# Editing a minibinder against 3-hydroxyacyl-[acyl-carrier-protein] dehydratase

The target is 3-hydroxyacyl-[acyl-carrier-protein] dehydratase from Paenibacillaceae.

Target sequence: MEIPVTSVLPHRYPFLLIDRVTEVEPGVWARGYKNVSINEWFFQGHFPDEPIMPGVFIAEAMGQLGAFAIHKPDQAPSVGMIASMKEIKFNKPVGPGDRLDLFYEVMSHKGPFVKGNAQASVNGETVAKVAEMIVFLKGAEGK

Starting binder: MTLEEYLEMLERELDAHLEALEEMAENASDEDFIEFFGVGRFENIPPSMAELYREEIRRVKEALQ

A model of the two together, with the target as the first chain:
Amino acid sequence: MEIPVTSVLPHRYPFLLIDRVTEVEPGVWARGYKNVSINEWFFQGHFPDEPIMPGVFIAEAMGQLGAFAIHKPDQAPSVGMIASMKEIKFNKPVGPGDRLDLFYEVMSHKGPFVKGNAQASVNGETVAKVAEMIVFLKGAEGK
Amino acid sequence: MTLEEYLEMLERELDAHLEALEEMAENASDEDFIEFFGVGRFENIPPSMAELYREEIRRVKEALQ
């Protein structure tokens, strides 16, 4: 089942970092992806002669996917803000032409807080991993 | 987008992130805050996203030299 990304996430250009959410097990996990193009804005600053996707935007993409993992269909879109991370690792560079596959698995959810683990991969190889990512859901307080 | 505009965007996002952390600390219940962070709201939590933004800002500033 495909869920329109803009119906869950309030993020728009340039910080909407998920092209599609491909699978969701509600309250448990979500999978999605971003195609990384040569035209991404962050390649101007990182780096002129060697385009490498900045780690901060890889982390943001994983955090945005966390909002999908716990989204309820009748809720207003929420802002998923990464409040903290433990054991974040950037294992391999991500560059133009890569498809960044994203995964977020919920460990606990209470009120506006979601705790989970997150991973990003390219061609099946891990490029980033977060053992514990806490996302704060601002502006879409469900009941 | 120019490199200067990219830097301005990064600085705005860092500021927004820091403001959101303050709002979270002010508005979350004490129980929820301690449950998820393991510390009280009056103790500083090292902001790992802020560190990533600052690192990218630093690299962009070096590229502007």
């Amino acid at each position: 089942m495909e869920i329109p990304v803009t119906s869950v996430l309030p993020h728009r250009y340039p910080f909407l970092l998920i092209d599609r959410v491909t699978e969701v097990e509600p309250g448990v996990w979500a999978r999605g992806y971003k195609n990384v193009s040569i035209n991404e804005w962050f390649f101007q600053g990182h780096f002129p002669d060697e385009p490498i996707m900045p780690g901060v935007f890889i982390a943001e993409a994983m955090g945005q996917l966390g909002a999908f993992a716990i989204h309820k269909p009748d809720q207003a879109p929420s802002v998923g803000m990464i409040a903290s991370m433990k054991e974040i690792k950037f294992n391999k560079p991500v560059g133009p032409g890569d498809r960044l596959d994203l995964f977020y698995e919920v460990m606990s959810h209470k009120g506006p807080f979601v705790k989970g683990n997150a991973q990003a991969s390219v061609n099946g190889e891990t490029v980033a991993k977060v053992a514990e990512m806490i996302v704060f859901l601002k502006g879409a307080e469900g009941k | 987008m120019t490199l200067e505009e990219y830097l301005e965007m990064l600085e705005r996002e860092l500021d927004a992130h820091l403001e959101a952390l303050e709002e979270m600390a002010e508005n979350a219940s004490d129980e929820d805050f301690i449950e998820f962070f393991g510390v009280g709201r009056f103790e500083n939590i090292p902001p790992s996203m802020a560190e990533l933004y600052r690192e990218e800002i630093r690299r962009v500033k070096e590229a502007l030299q």

Every structure described here is a computed model, and every binding outcome is a prediction drawn from those models, not a measurement.

## The strands around target F113

The first step edits the starting binder, our initial parent, with F37P. In binder helix 2, F37 lies against target A83, S84, F113 and I134. Predicted affinity falls. Proline keeps no steady contact, although binder V39 now reaches target I134. It probably cannot cover this largely nonpolar surface as the phenyl ring does, and it may also disturb the helix.

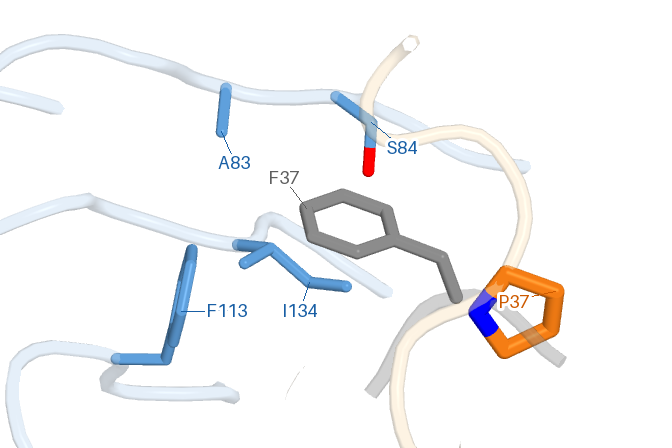
F37P beside target A83, S84, F113 and I134, with the old side chain gray, the new one orange and target residues blue. Only one of the repeated predictions is pictured each time, with dashes for its possible hydrogen bonds; only those that persist from model to model count as bonds in the text.

M24L changes a helix 1 methionine that touches target A83, F113 and F136. The predicted effect is neutral, and the parent stays. Leucine keeps both phenylalanines and gives up A83, while binder P46 meets target S84. Another greasy side chain seems to serve about equally well against these rings.

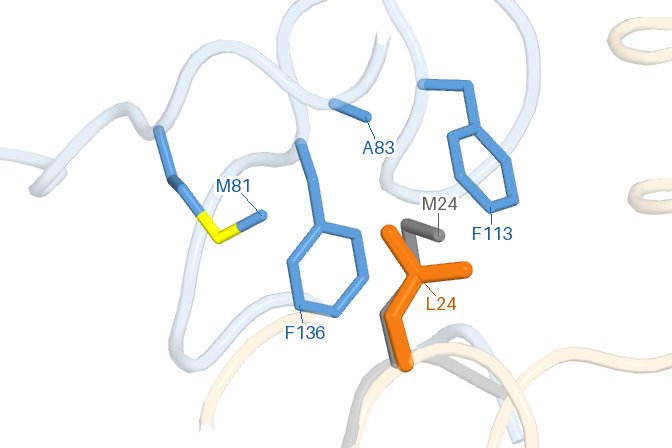
M24L with target M81, A83, F113 and F136.

F33L alters a helix 2 residue that has no steady contact with the target. The edited binder is predicted to bind better and becomes the parent. Leucine makes no steady contact either, so the interface does not explain the gain. An effect on the binder's own packing is possible, but that is a guess.

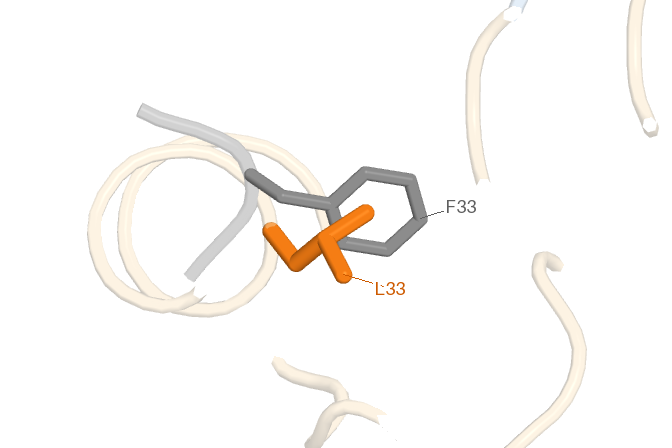
F33L, with no target residue near enough to draw.

## Helix 3, from target V56 to M85

In binder helix 3, L52 rests on target V56 and F90, and this step makes it L52M. The modelled interaction gets weaker, so leucine stays. Methionine keeps those partners and adds target G55, while binder L3 loses target G45. The extra reach does not pay, perhaps because compact, branched leucine fits this spot better than a flexible chain.

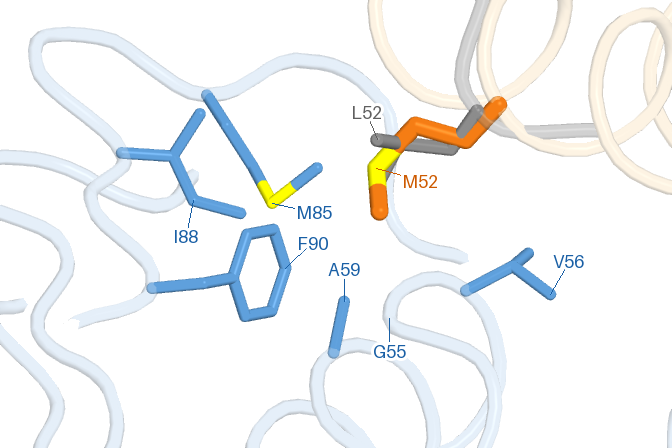
L52M among target G55, V56, A59, M85, I88 and F90.

Next door, Y53H replaces a tyrosine that leans on target V56 and hydrogen-bonds to target E60. Predicted affinity drops, and the edit is discarded. Histidine still touches V56 but makes no bond to E60, likely because it is too short. Helix 1 contacts change too: binder Y6 loses target G45, binder M9 and E13 lose target F15, and E13 meets target Y13 instead.

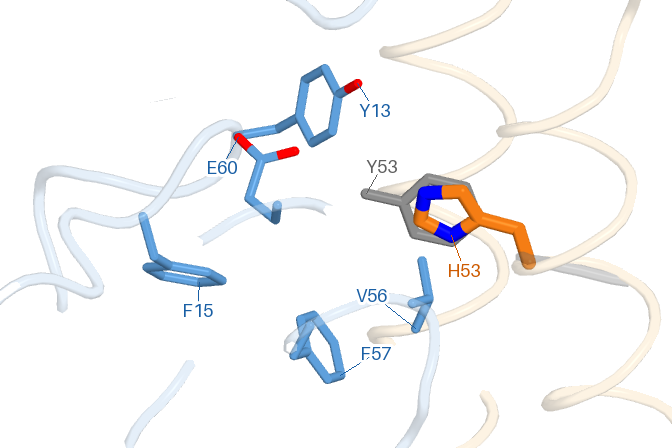
Y53H with target Y13, F15, V56, F57 and E60.

L52K returns to the leucine on target V56 and F90. This variant is predicted to bind worse than the parent. Lysine holds V56 but not F90; elsewhere, binder M49 gains V56 and binder L3 again loses target G45. A charged tip probably suits this nonpolar site poorly, and since methionine also falls short, shape seems to matter as well as charge.

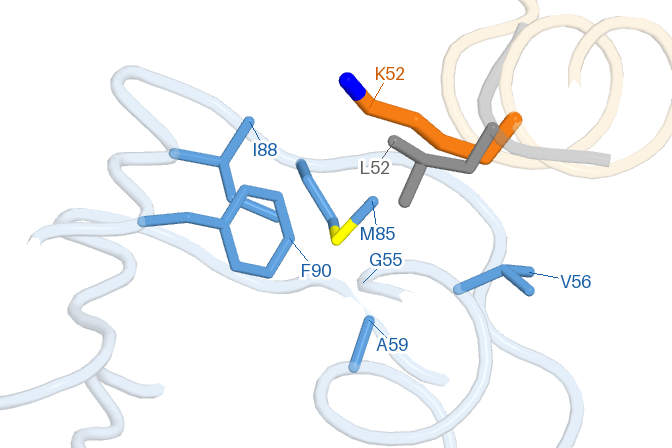
L52K among target G55, V56, A59, M85, I88 and F90.

S48Y edits a helix 3 serine that sits against target M85 and hydrogen-bonds to its backbone. The predicted effect is negative, and serine is retained. Tyrosine only grazes M85, and the bond is gone. Serine presumably works because its hydroxyl lies close to the binder's main chain, where it can meet the target strand; tyrosine carries its hydroxyl much farther out.

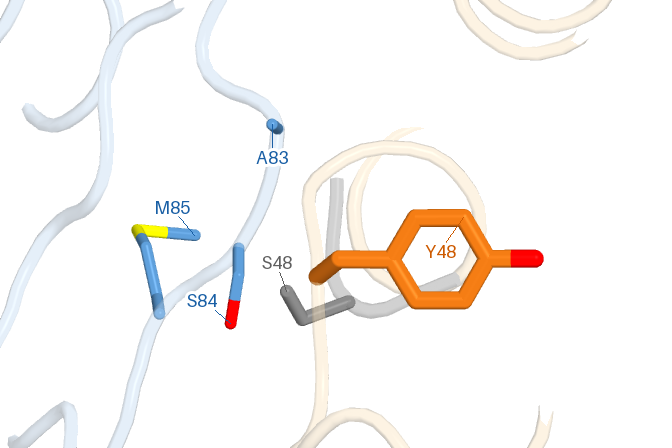
S48Y beside target A83, S84 and M85.

## Helix 1 and the amino terminus

E23R reverses the charge of a helix 1 glutamate that forms a salt bridge with target K138 in the starting model but only brushes it in the parent. Predicted affinity is about level, so the parent stands. Arginine finds no steady partner. Apparently this marginal pairing contributes little.

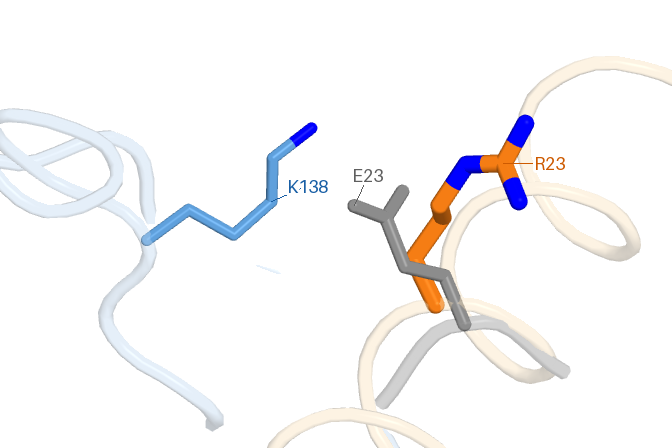
E23R near target K138.

E13K is another charge reversal in helix 1, at a residue lying against target F15. The modelled interaction is essentially unchanged, and the edit is not kept. Lysine also lies against F15, while binder H17 loses target M81. The contact likely uses the aliphatic stem that both side chains share, leaving the charge unimportant.

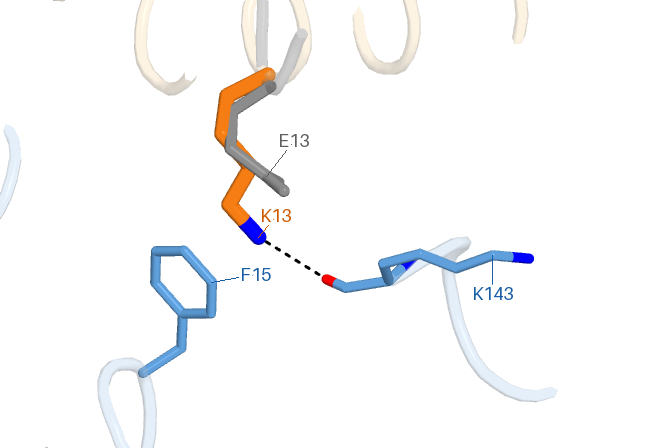
E13K with target F15 and K143.

At the binder's amino terminus, M1Y replaces a residue whose backbone hydrogen-bonds to target Q44. Predicted affinity falls, so methionine remains. Tyrosine settles against target W41 and binder M49 gains target A59, but the Q44 bond disappears. Accommodating the ring may pull the terminal backbone away from its partner.

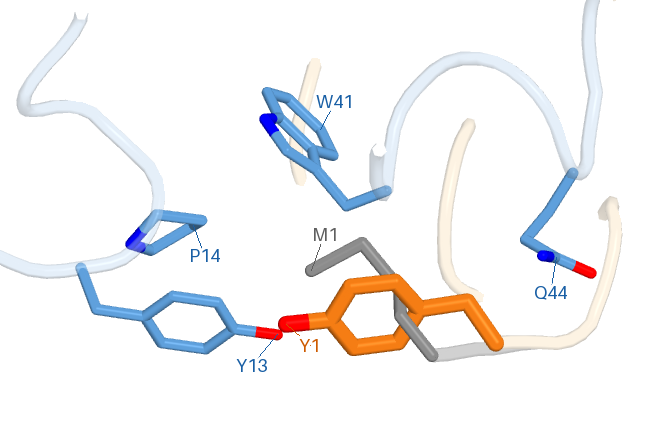
M1Y with target Y13, P14, W41 and Q44.

## The F113 patch and its rim at K110

F37Y adds a hydroxyl to the binder ring that covers target A83, S84, F113 and I134. The result is predicted to bind worse and is set aside. Tyrosine keeps S84 and I134 but leaves A83 and F113. Binder E35 gains packing against target K110, and binder H17 loses target M81. The hydroxyl probably forces the ring out of place; taken with proline, this suggests a close fit for phenylalanine.

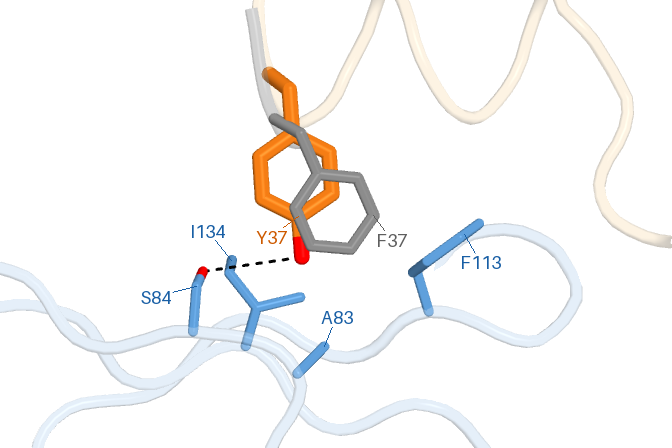
F37Y against target A83, S84, F113 and I134.

M24E puts an acid where the parent's methionine touches target M81, A83, F113 and F136. The modelled interaction weakens, and the parent is kept. Glutamate retains only F136, and binder H17 loses M81. Since leucine is tolerated here, the likely trouble is a carboxylate on a greasy surface, where it sheds water and gets little in return.

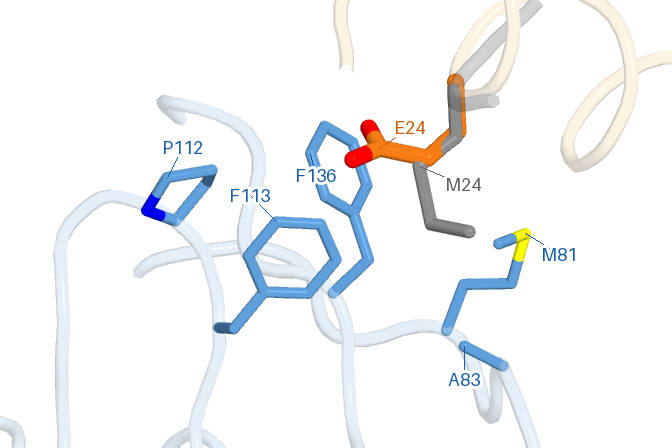
M24E with target M81, A83, P112, F113 and F136.

In helix 2, D32Y replaces an aspartate that forms a salt bridge with target K110 and touches target F113. The predicted effect is negligible, so aspartate stays. Tyrosine spreads across target K110, G111, P112 and F113; binder E35 also packs against K110, while binder Y6 loses target G45. The broader packing may simply offset the lost charge pair.

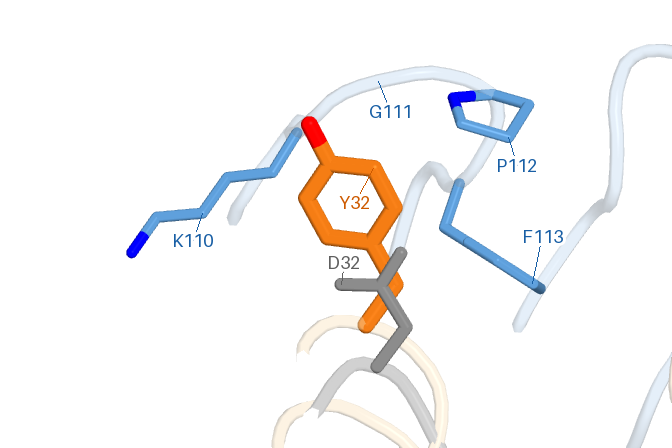
D32Y along target K110, G111, P112 and F113.

E35Y, one turn along, removes the binder's other salt bridge to target K110. Predicted affinity holds steady, and the parent is unchanged. Tyrosine lies against the lysine, and binder M49 gains target A59. K110 appears content with either an acid or a ring, at least while the other acid remains.

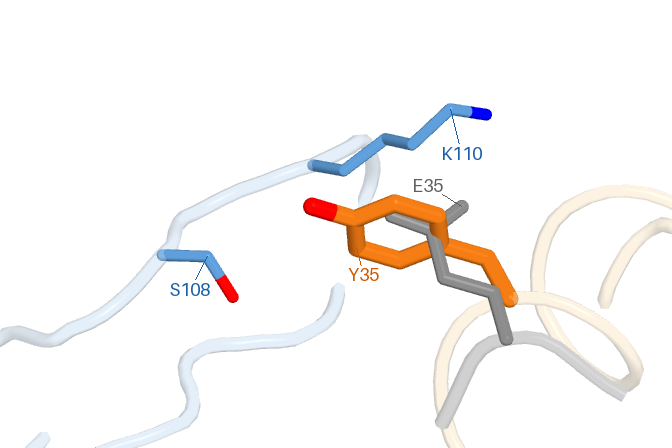
E35Y beside target S108 and K110.

F36K changes the neighbouring phenylalanine, which nestles among target K110, F113, K115 and I134. This binder is predicted to bind worse and is dropped. The new lysine scarcely reaches K110. Binder F37 picks up K110 and K115, and binder M1 meets target W41, but binder D32 loses F113, E35 loses its salt bridge and H17 loses target M81. A ring can lie along lysine stems, whereas another lysine probably packs poorly and is repelled.

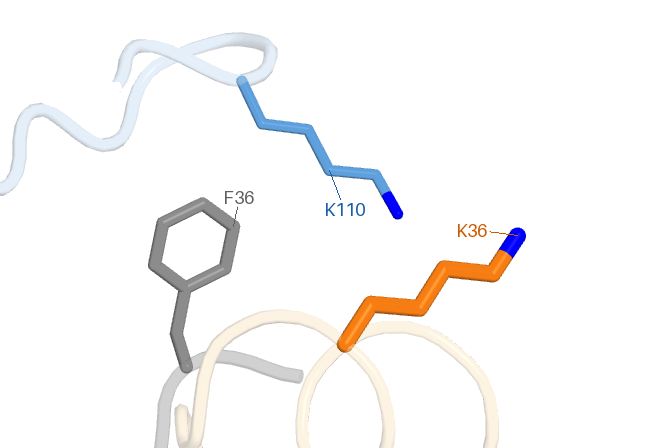
F36K near target K110, with the old binder laid onto the new pose.

M24I tries a different side chain in place of the methionine on target M81, A83, F113 and F136. Predicted affinity rises, and this becomes the parent, carrying F33L with it. Isoleucine touches just F113 and F136, as leucine did, so its own contacts do not explain the difference.

Its branch near the backbone may seat the binder differently. Binder H17 now hydrogen-bonds to target E60, binder E23 lies against target F136, and binder E35 exchanges its K110 salt bridge for a backbone hydrogen bond with target K115. Binder Y6 and R59 lose target G45 and F47, respectively.

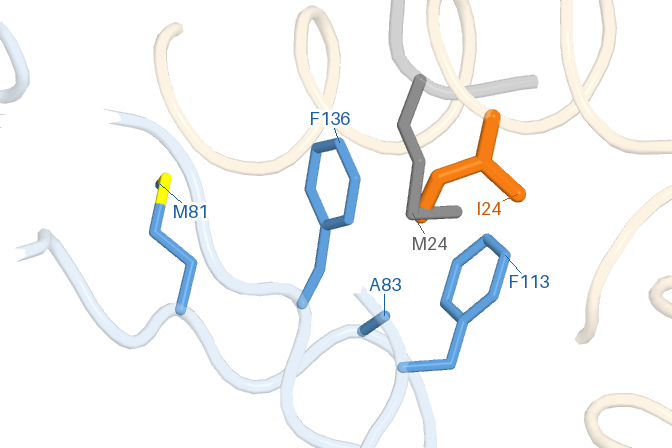
M24I with target M81, A83, F113 and F136.

## Around target E60 and M81

Y53K replaces the helix 3 tyrosine, which in this parent lies against target V56, F57 and E60 and hydrogen-bonds to E60. Predicted affinity falls sharply, so tyrosine stays. Lysine might seem a natural partner for the glutamate, yet it only skims V56, and binder H17 and M49 lose their E60 contacts too. Together with histidine, this suggests the site needs both a broad ring and a hydrogen-bonding group that reaches E60.

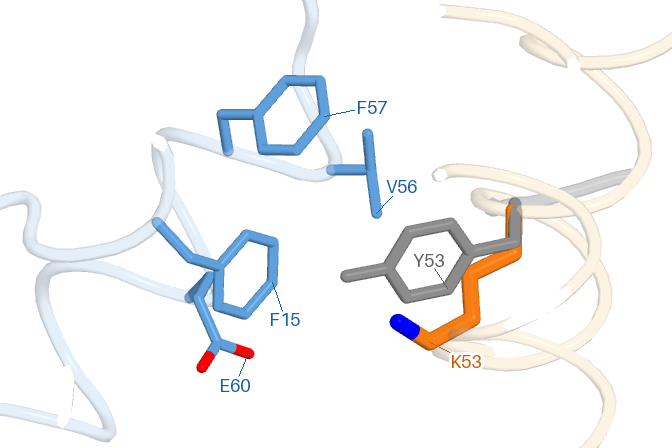
Y53K with target F15, V56, F57 and E60.

A16F enlarges a helix 1 alanine that is only just in reach of target M81. The modelled interaction gets stronger, and the edit is carried forward. Phenylalanine sits against M81 and binder S48 gains target S84, while binder H17 loses its bond to target E60 and binder L21 leaves target A83. Methionine pairs well with aromatic rings, so the likely gain is burial of surface that alanine left open.

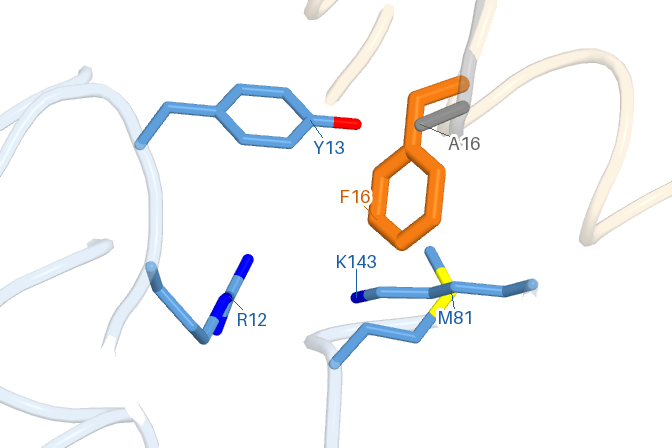
A16F with target R12, Y13, M81 and K143.

## What the target wants from a binder

The best design combines F33L, M24I and A16F, and it is predicted to bind far better than the starting binder, with a confidently modelled interface.

Final binder: MTLEEYLEMLERELDFHLEALEEIAENASDEDLIEFFGVGRFENIPPSMAELYREEIRRVKEALQ

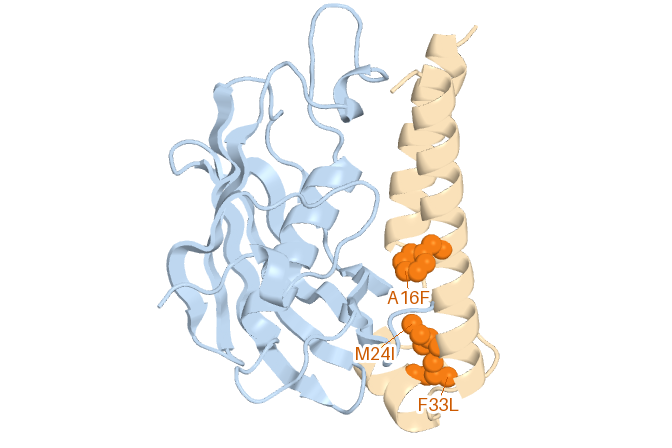
The whole final complex, with the target pale blue, the binder pale orange and side chains that differ from the start as orange spheres.

The predictions favor well-fitted nonpolar side chains on the target strands bearing M81, A83, F113, I134 and F136. Of the residues tried, that means phenylalanine at binder positions 16, 36 and 37, and isoleucine at 24. Leucine is preferred to phenylalanine at binder position 33, for reasons the contacts do not reveal.

In helix 3, they favor binder L52 on target V56 and F90, and binder Y53 covering V56 and F57 while bonding to E60. Small, polar S48 suits the backbone of target M85, and binder M1 preserves the backbone bond to target Q44.

The charged binder positions 13, 23, 32 and 35 look permissive, each accepting a charge reversal or a tyrosine with little predicted change, though they were only edited singly. The models argue against charges at binder positions 24, 36, 52 and 53, and against bulky tyrosine at 1 or 48. Even mild swaps such as F37Y and L52M lower predicted affinity, so added size is favored only where there appears to be room for it, as beside target M81.